# Shaping a minibinder against a Leptospira thioesterase

The target is a thioesterase from Leptospira, or possibly one domain of it.

Target sequence: MTEKFDVLSIPFNVHIQLSRPKQGEDALLVMEDKPIYKNHVGSGHAAALFALAEGSGGEYLLSRVASLPFEIIPVVRKSEVKYKKPAQGRVVSKGVIDEEEWSTFMAQLEKKGRAGLTVGVELFDETQSNVASFSFDWFIAKK

Starting binder, 72 residues: MSKKDKKVEAEITAYYNPKKKVFVMALFLSSGKSTHYNKVEVPAKNPKDYEKHLPDILSVFKIAIDEFIASQ

The site has two parts. One is a strand running from Val76 to Tyr83, with Lys84 just beyond. The other is a mostly helical surface made of Phe12, His45, Ala46, Ala47, Phe50 and Glu54. The binder lays its third strand along the target's strand and rests its first helix on the helical surface.

All structures and binding effects here come from prediction, not from laboratory measurement. Each design is built on the best one so far, called the template, and compared with it.

## 1. V60W

Does V60W bind worse than the template? Yes, it is predicted to. In the binder's helix, Val60 sits against the target's Ala46 and Phe50, and with tryptophan there the model cannot place the binder reliably. A bulky indole probably does not fit where a small branched side chain does. Valine stays.

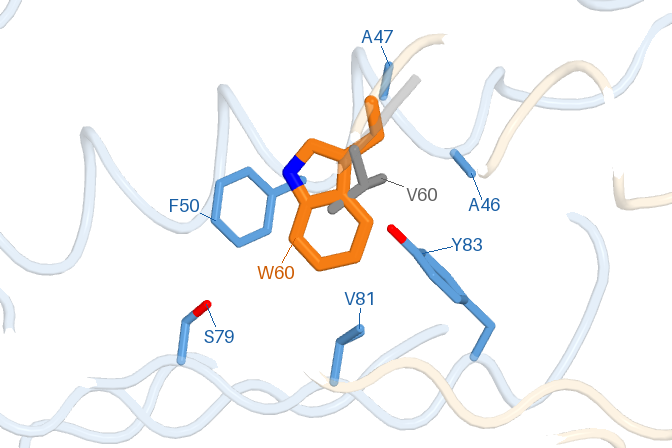
V60W near the target's Ala46, Phe50 and Tyr83, with the old side chain gray, the new one orange and target residues blue. The close-ups each come from a single predicted structure, whose polar contacts are dashed; only those that persist from model to model count as bonds in the text.

## 2. D56M/S59D

Would D56M/S59D be preferred over the template? Yes, it is predicted to bind better. On the binder's helix, Asp56 touches the target's Ala46, while Met56 reaches both Ala46 and Tyr83. Position 59 only grazes the target's Ala47, before and after. Elsewhere, the binder's Asn38 gains contact with the target's Phe50, and its Lys20 comes near the like-charged Lys82.

A flexible, nonpolar methionine plausibly suits this patch better than a carboxylate, though the two changes cannot be judged separately. Both enter the template.

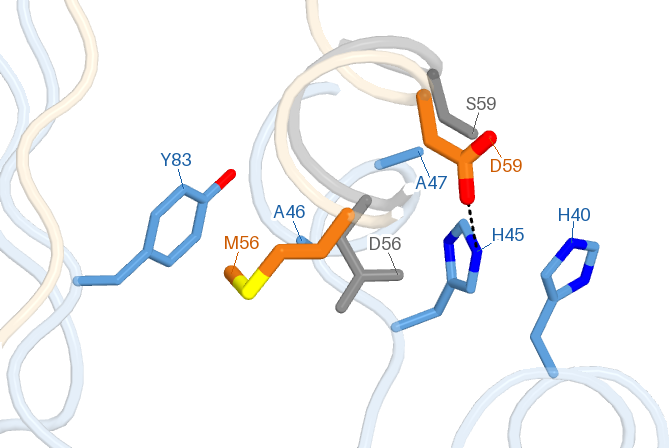
D56M/S59D with the target's His45, Ala46, Ala47 and Tyr83.

## 3. E41S/P43A

Is E41S/P43A one to keep, one to cut, or a matter of indifference? Indifference, since predicted binding is flat. In the binder's strand, Ser41 retains the backbone hydrogen bonds that Glu41 makes with the target's Val81 and Tyr83, and still touches Lys82. Ala43 gives up proline's packing against Tyr83 but gains a backbone hydrogen bond to it, and remains against Lys84. The strand pairing survives, which may be why little changes. The template stands.

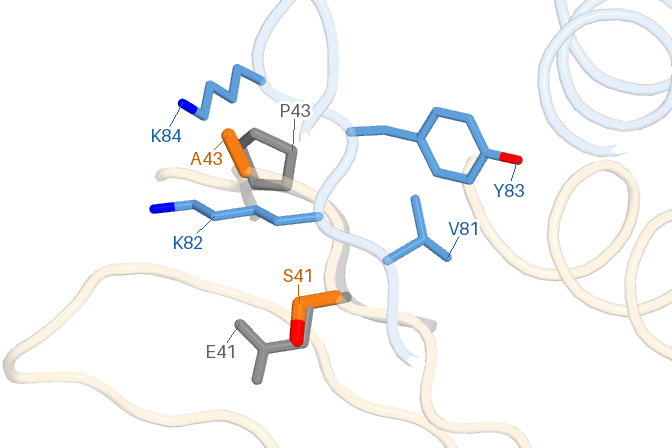
E41S/P43A beside the target's Val81, Lys82, Tyr83 and Lys84.

## 4. I63V/E67K

What should we expect from I63V/E67K? Weaker binding, the model suggests. The binder's Ile63 lies against the target's Phe12, Ala47 and Phe50, whereas the shorter valine reaches only Phe12. Lys67 replaces an unfavorable pairing of like charges with a salt bridge to the target's Glu54, and also touches Phe12.

Lost nonpolar bulk may outweigh the better charge match, but either change could be responsible. Neither is kept.

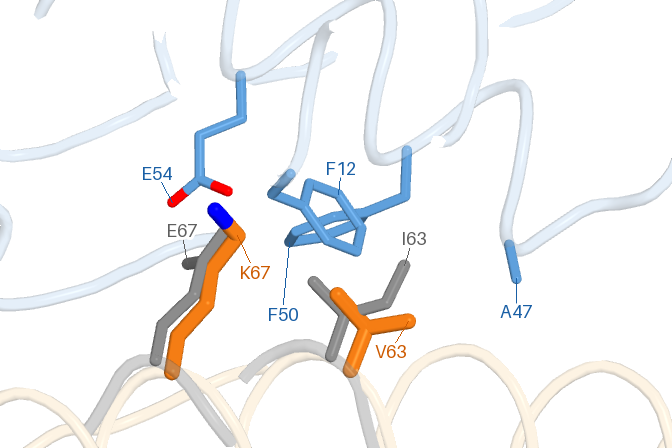
I63V/E67K facing the target's Phe12, Ala47, Phe50 and Glu54.

## 5. N38D

How does the binder compare with the template after N38D? Its predicted binding is far worse. Asn38, in the binder's strand, touches the target's Phe50 and hydrogen bonds to Ser79. Aspartate has almost the same shape, yet no dependable complex emerges. The likely cost is burying a negative charge beside an aromatic ring, away from water. The change is dropped.

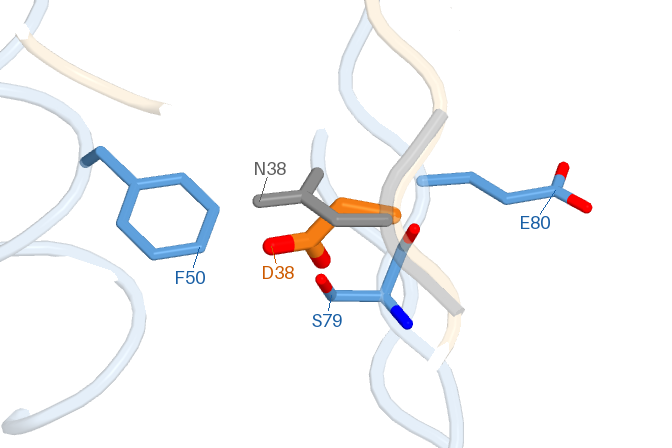
N38D, laid onto the earlier design's pose, with the target's Phe50, Ser79 and Glu80.

## 6. Y37S

Would Y37S improve the binder? Probably not, as predicted binding looks unchanged. Removing the ring from the binder's strand loses contact with the target's Lys78, but the backbone hydrogen bonds to Arg77 and Ser79 persist. This position seems to work mainly through its backbone. The template retains Tyr37.

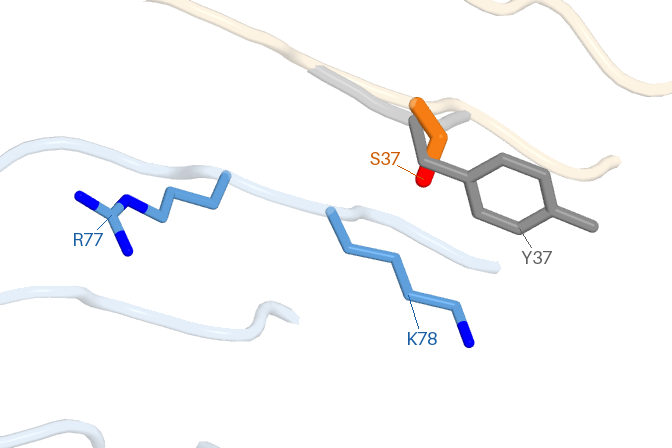
Y37S beside the target's Arg77 and Lys78, with the old binder laid onto the new pose.

## 7. M56W

Is M56W a worse binder than the template? Yes, far worse in the prediction. The binder's Met56 fits against the target's Ala46 and Tyr83, but the tryptophan version has no trustworthy docked position. Methionine can bend to follow a surface, while a broad, rigid ring probably needs more room than this spot offers. Methionine remains.

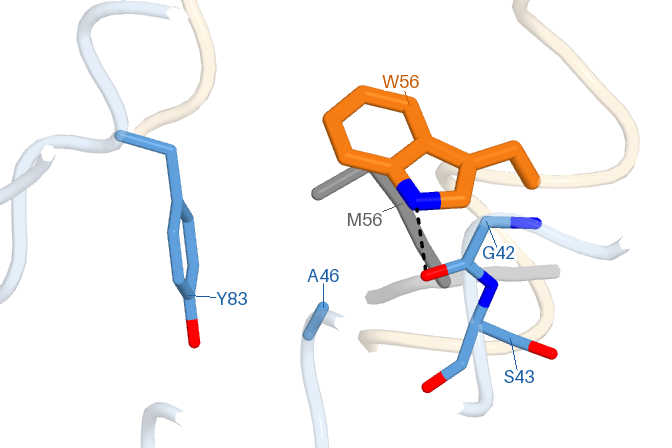
M56W near the target's Gly42, Ser43, Ala46 and Tyr83.

## 8. H36Y/A64K

Would we choose H36Y/A64K over the template? Yes, its computed binding is better. In the binder's strand, His36 touches the target's Val76 and hydrogen bonds to its backbone. Tyr36 instead stretches along Val76, Arg77 and Lys78 and hydrogen bonds to Ser79.

In the binder's helix, Ala64 has no lasting contact, whereas Lys64 lies on the target's Phe50 and forms a salt bridge with Glu54. Lysine suits such a spot, with a hydrocarbon stem for the ring and a positive tip for the acid. The pair comes out ahead even though the binder's Ile63 loses Ala47 and Phe50 and its Val60 loses Tyr83. Both changes are carried forward.

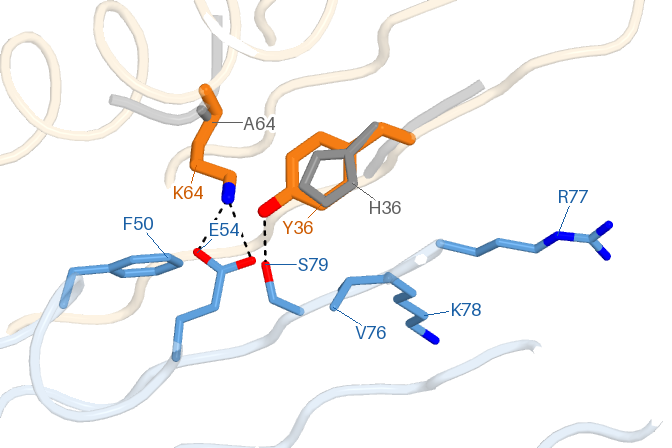
H36Y/A64K with the target's Phe50, Glu54 and Val76 to Ser79.

## 9. K64Y

Keep K64Y, cut it, or shrug? Cut it, because predicted binding falls sharply. The binder's Lys64 engages both Phe50 and Glu54 on the target, and with tyrosine the model finds no convincing arrangement. Tyrosine cannot form the salt bridge, and its stiff ring may also crowd Phe50.

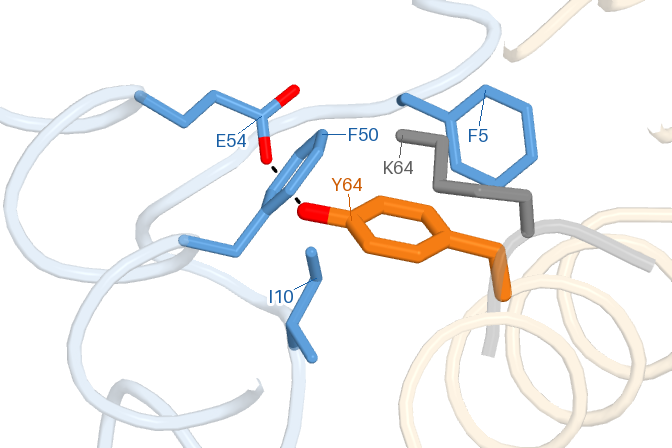
K64Y near the target's Phe5, Ile10, Phe50 and Glu54.

## 10. Y36N

What would Y36N do? Expect roughly unchanged binding. The binder's Asn36 hydrogen bonds to the backbone of the target's Val76, replacing tyrosine's broad packing and its bond to Ser79. The binder's Asn38 also loses touch with Phe50.

So the ring appears dispensable. That hints that Lys64 supplied much of the gain in design 8, although A64K is never tested alone. The template keeps Tyr36.

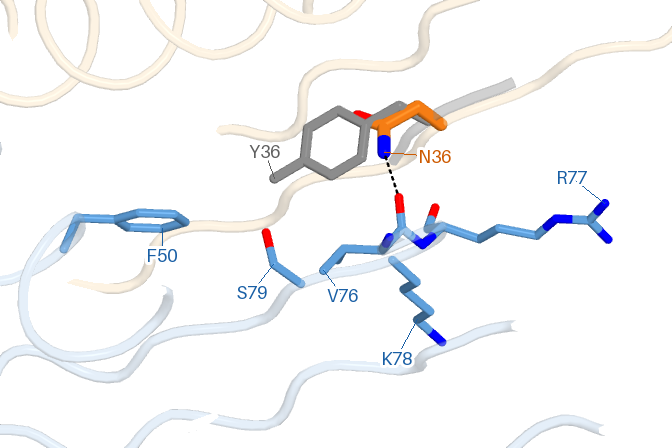
Y36N with the target's Phe50 and Val76 to Ser79.

## 11. I63L

Where does I63L leave the binder relative to the template? It is modelled as binding better. Both side chains reach from the binder's helix to the target's Phe12, so the contacts do not explain the gain. Leucine branches farther from the backbone and generally favors helices more than isoleucine does, and either property might help. Leu63 joins the template.

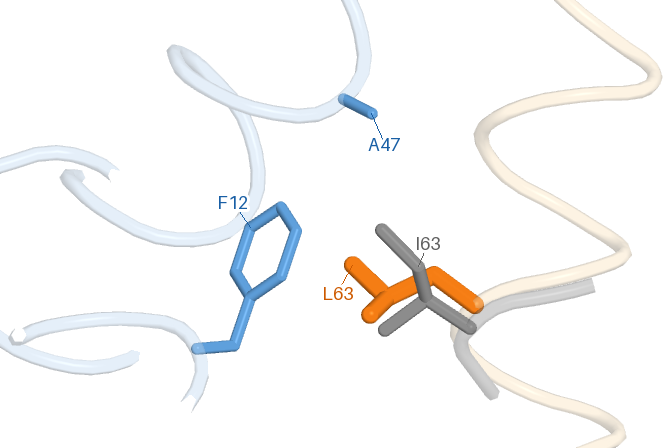
I63L beside the target's Phe12 and Ala47.

## 12. K39Y

Would K39Y make a better binder? Probably not, for the prediction is far worse. The binder's Lys39 sits mid-strand, making backbone hydrogen bonds with the target's Ser79 and Val81 while its side chain rests on Glu80. With tyrosine, the binding geometry becomes uncertain. A flexible, positive side chain may suit that acidic neighbor better than a ring, though no salt bridge is seen. Lysine stays.

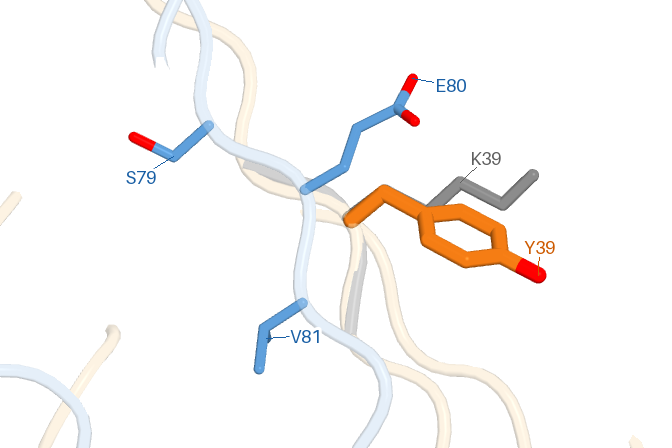
K39Y alongside the target's Ser79, Glu80 and Val81.

## 13. N38L

Does N38L fall behind the template? No, it is predicted to bind better. The binder's Leu38 gives up asparagine's hydrogen bond to the target's Ser79 and packs against both Ser79 and Phe50. The binder's Tyr36 also settles against Ser79.

Aspartate, asparagine and leucine are similar in size, and the predictions improve from charged to polar to nonpolar. This suggests a sheltered spot where hydrophobic packing is worth more than the hydrogen bond. Leu38 is adopted.

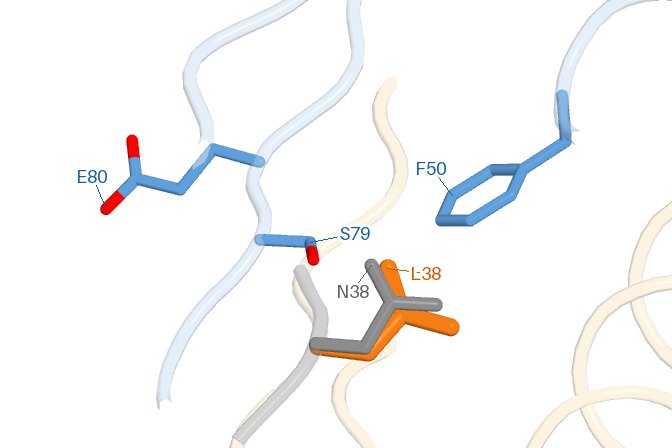
N38L with the target's Phe50, Ser79 and Glu80.

## 14. T35K

Is T35K preferable to the template? No, the model favors neither. Position 35 of the binder's strand only brushes the target's Arg77, as threonine or as lysine, so it is probably too peripheral to matter. Farther away, the binder's Asp59 picks up contacts with the target's Ser43 and Gly44, without evident benefit. Thr35 stays.

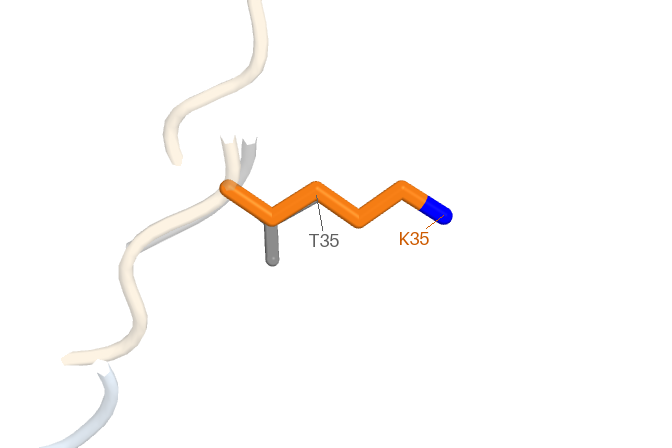
T35K, with no target residue close enough to be drawn.

## 15. L54I

What is the call on L54I: keep, cut or indifferent? Indifferent, with computed binding about level. Position 54 of the binder's helix has no persistent target contact in either form. The binder's Asp59 gains hydrogen bonds to the target's Ser43 and Gly44 while its Val60 loses Ala47, and these shifts seem to amount to little. The template is unchanged.

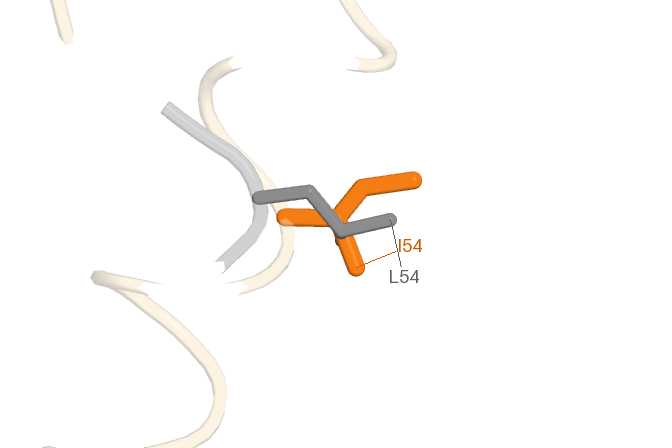
L54I, with no target residue near enough to appear.

## 16. L38F/E41K

What would you expect of L38F/E41K? Much weaker binding is predicted. In the binder's strand, Phe38 keeps leucine's contacts with the target's Phe50 and Ser79 and adds Val81. Lys41 preserves the backbone pairing and adds a salt bridge to the target's Glu80.

Those added contacts do not account for the decline. Phenylalanine may overfill its space, or Lys41 may sit poorly beside the target's Lys82, but this design cannot tell us which, if either. Both changes are discarded.

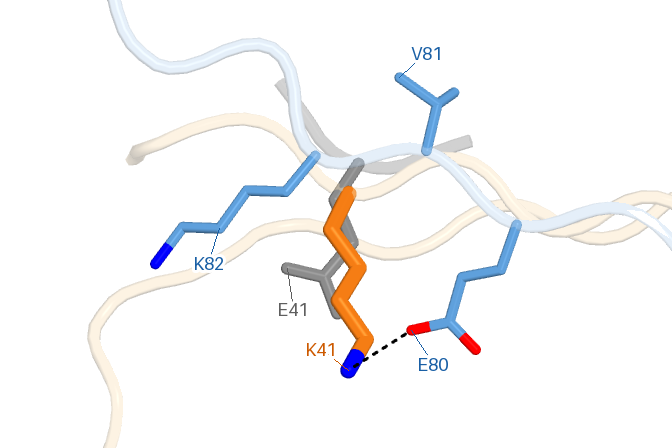
E41K beside the target's Glu80, Val81 and Lys82.

## What this target wants

The best design overall is design 13, which carries H36Y/N38L/D56M/S59D/I63L/A64K. It is predicted to bind far better than the starting binder, with a confidently modelled interface.

Final sequence: MSKKDKKVEAEITAYYNPKKKVFVMALFLSSGKSTYYLKVEVPAKNPKDYEKHLPMILDVFKLKIDEFIASQ

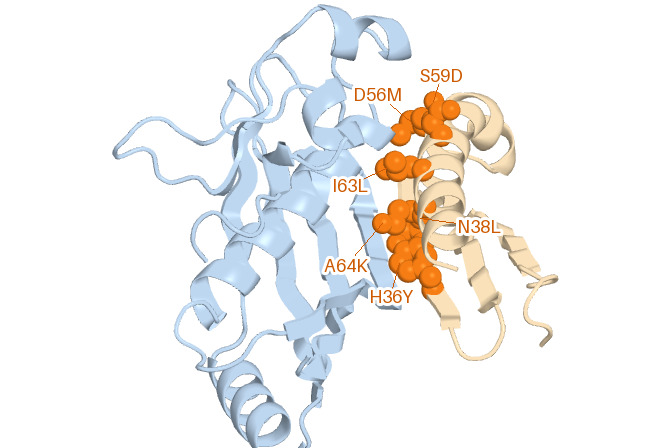
The final complex, with the target pale blue, the binder pale orange and side chains that differ from the start as orange spheres.

The predictions favor a binder strand paired with the target's Arg77 to Tyr83 through the backbones of binder residues 37, 39 and 41. Along it, they favor leucine at 38 against the target's Phe50 and lysine at 39 beside Glu80. The binder's Val40 and Val42, never varied, cover the target's Tyr83. Binder positions 35, 36, 37, 41 and 43 tolerate at least some substitution.

On the binder's helix, the predictions favor compact valine at 60 against the target's Ala46, Ala47 and Phe50, leucine at 63 against Phe12, and lysine at 64 spanning Phe50 and Glu54. The binder's Met56 and Asp59 help as a pair, though in the final model Met56 has no steady contact and Asp59 hydrogen bonds to the target's His45.

The predictions disfavor a negative charge at binder position 38, tryptophan at 56 or 60, and tyrosine at 39 or 64. They also warn against trusting a new salt bridge by itself, since two designs that gain one fare worse overall. Above all, they favor moderately sized side chains that fit around the target's Phe50 while the strand pairing stays intact.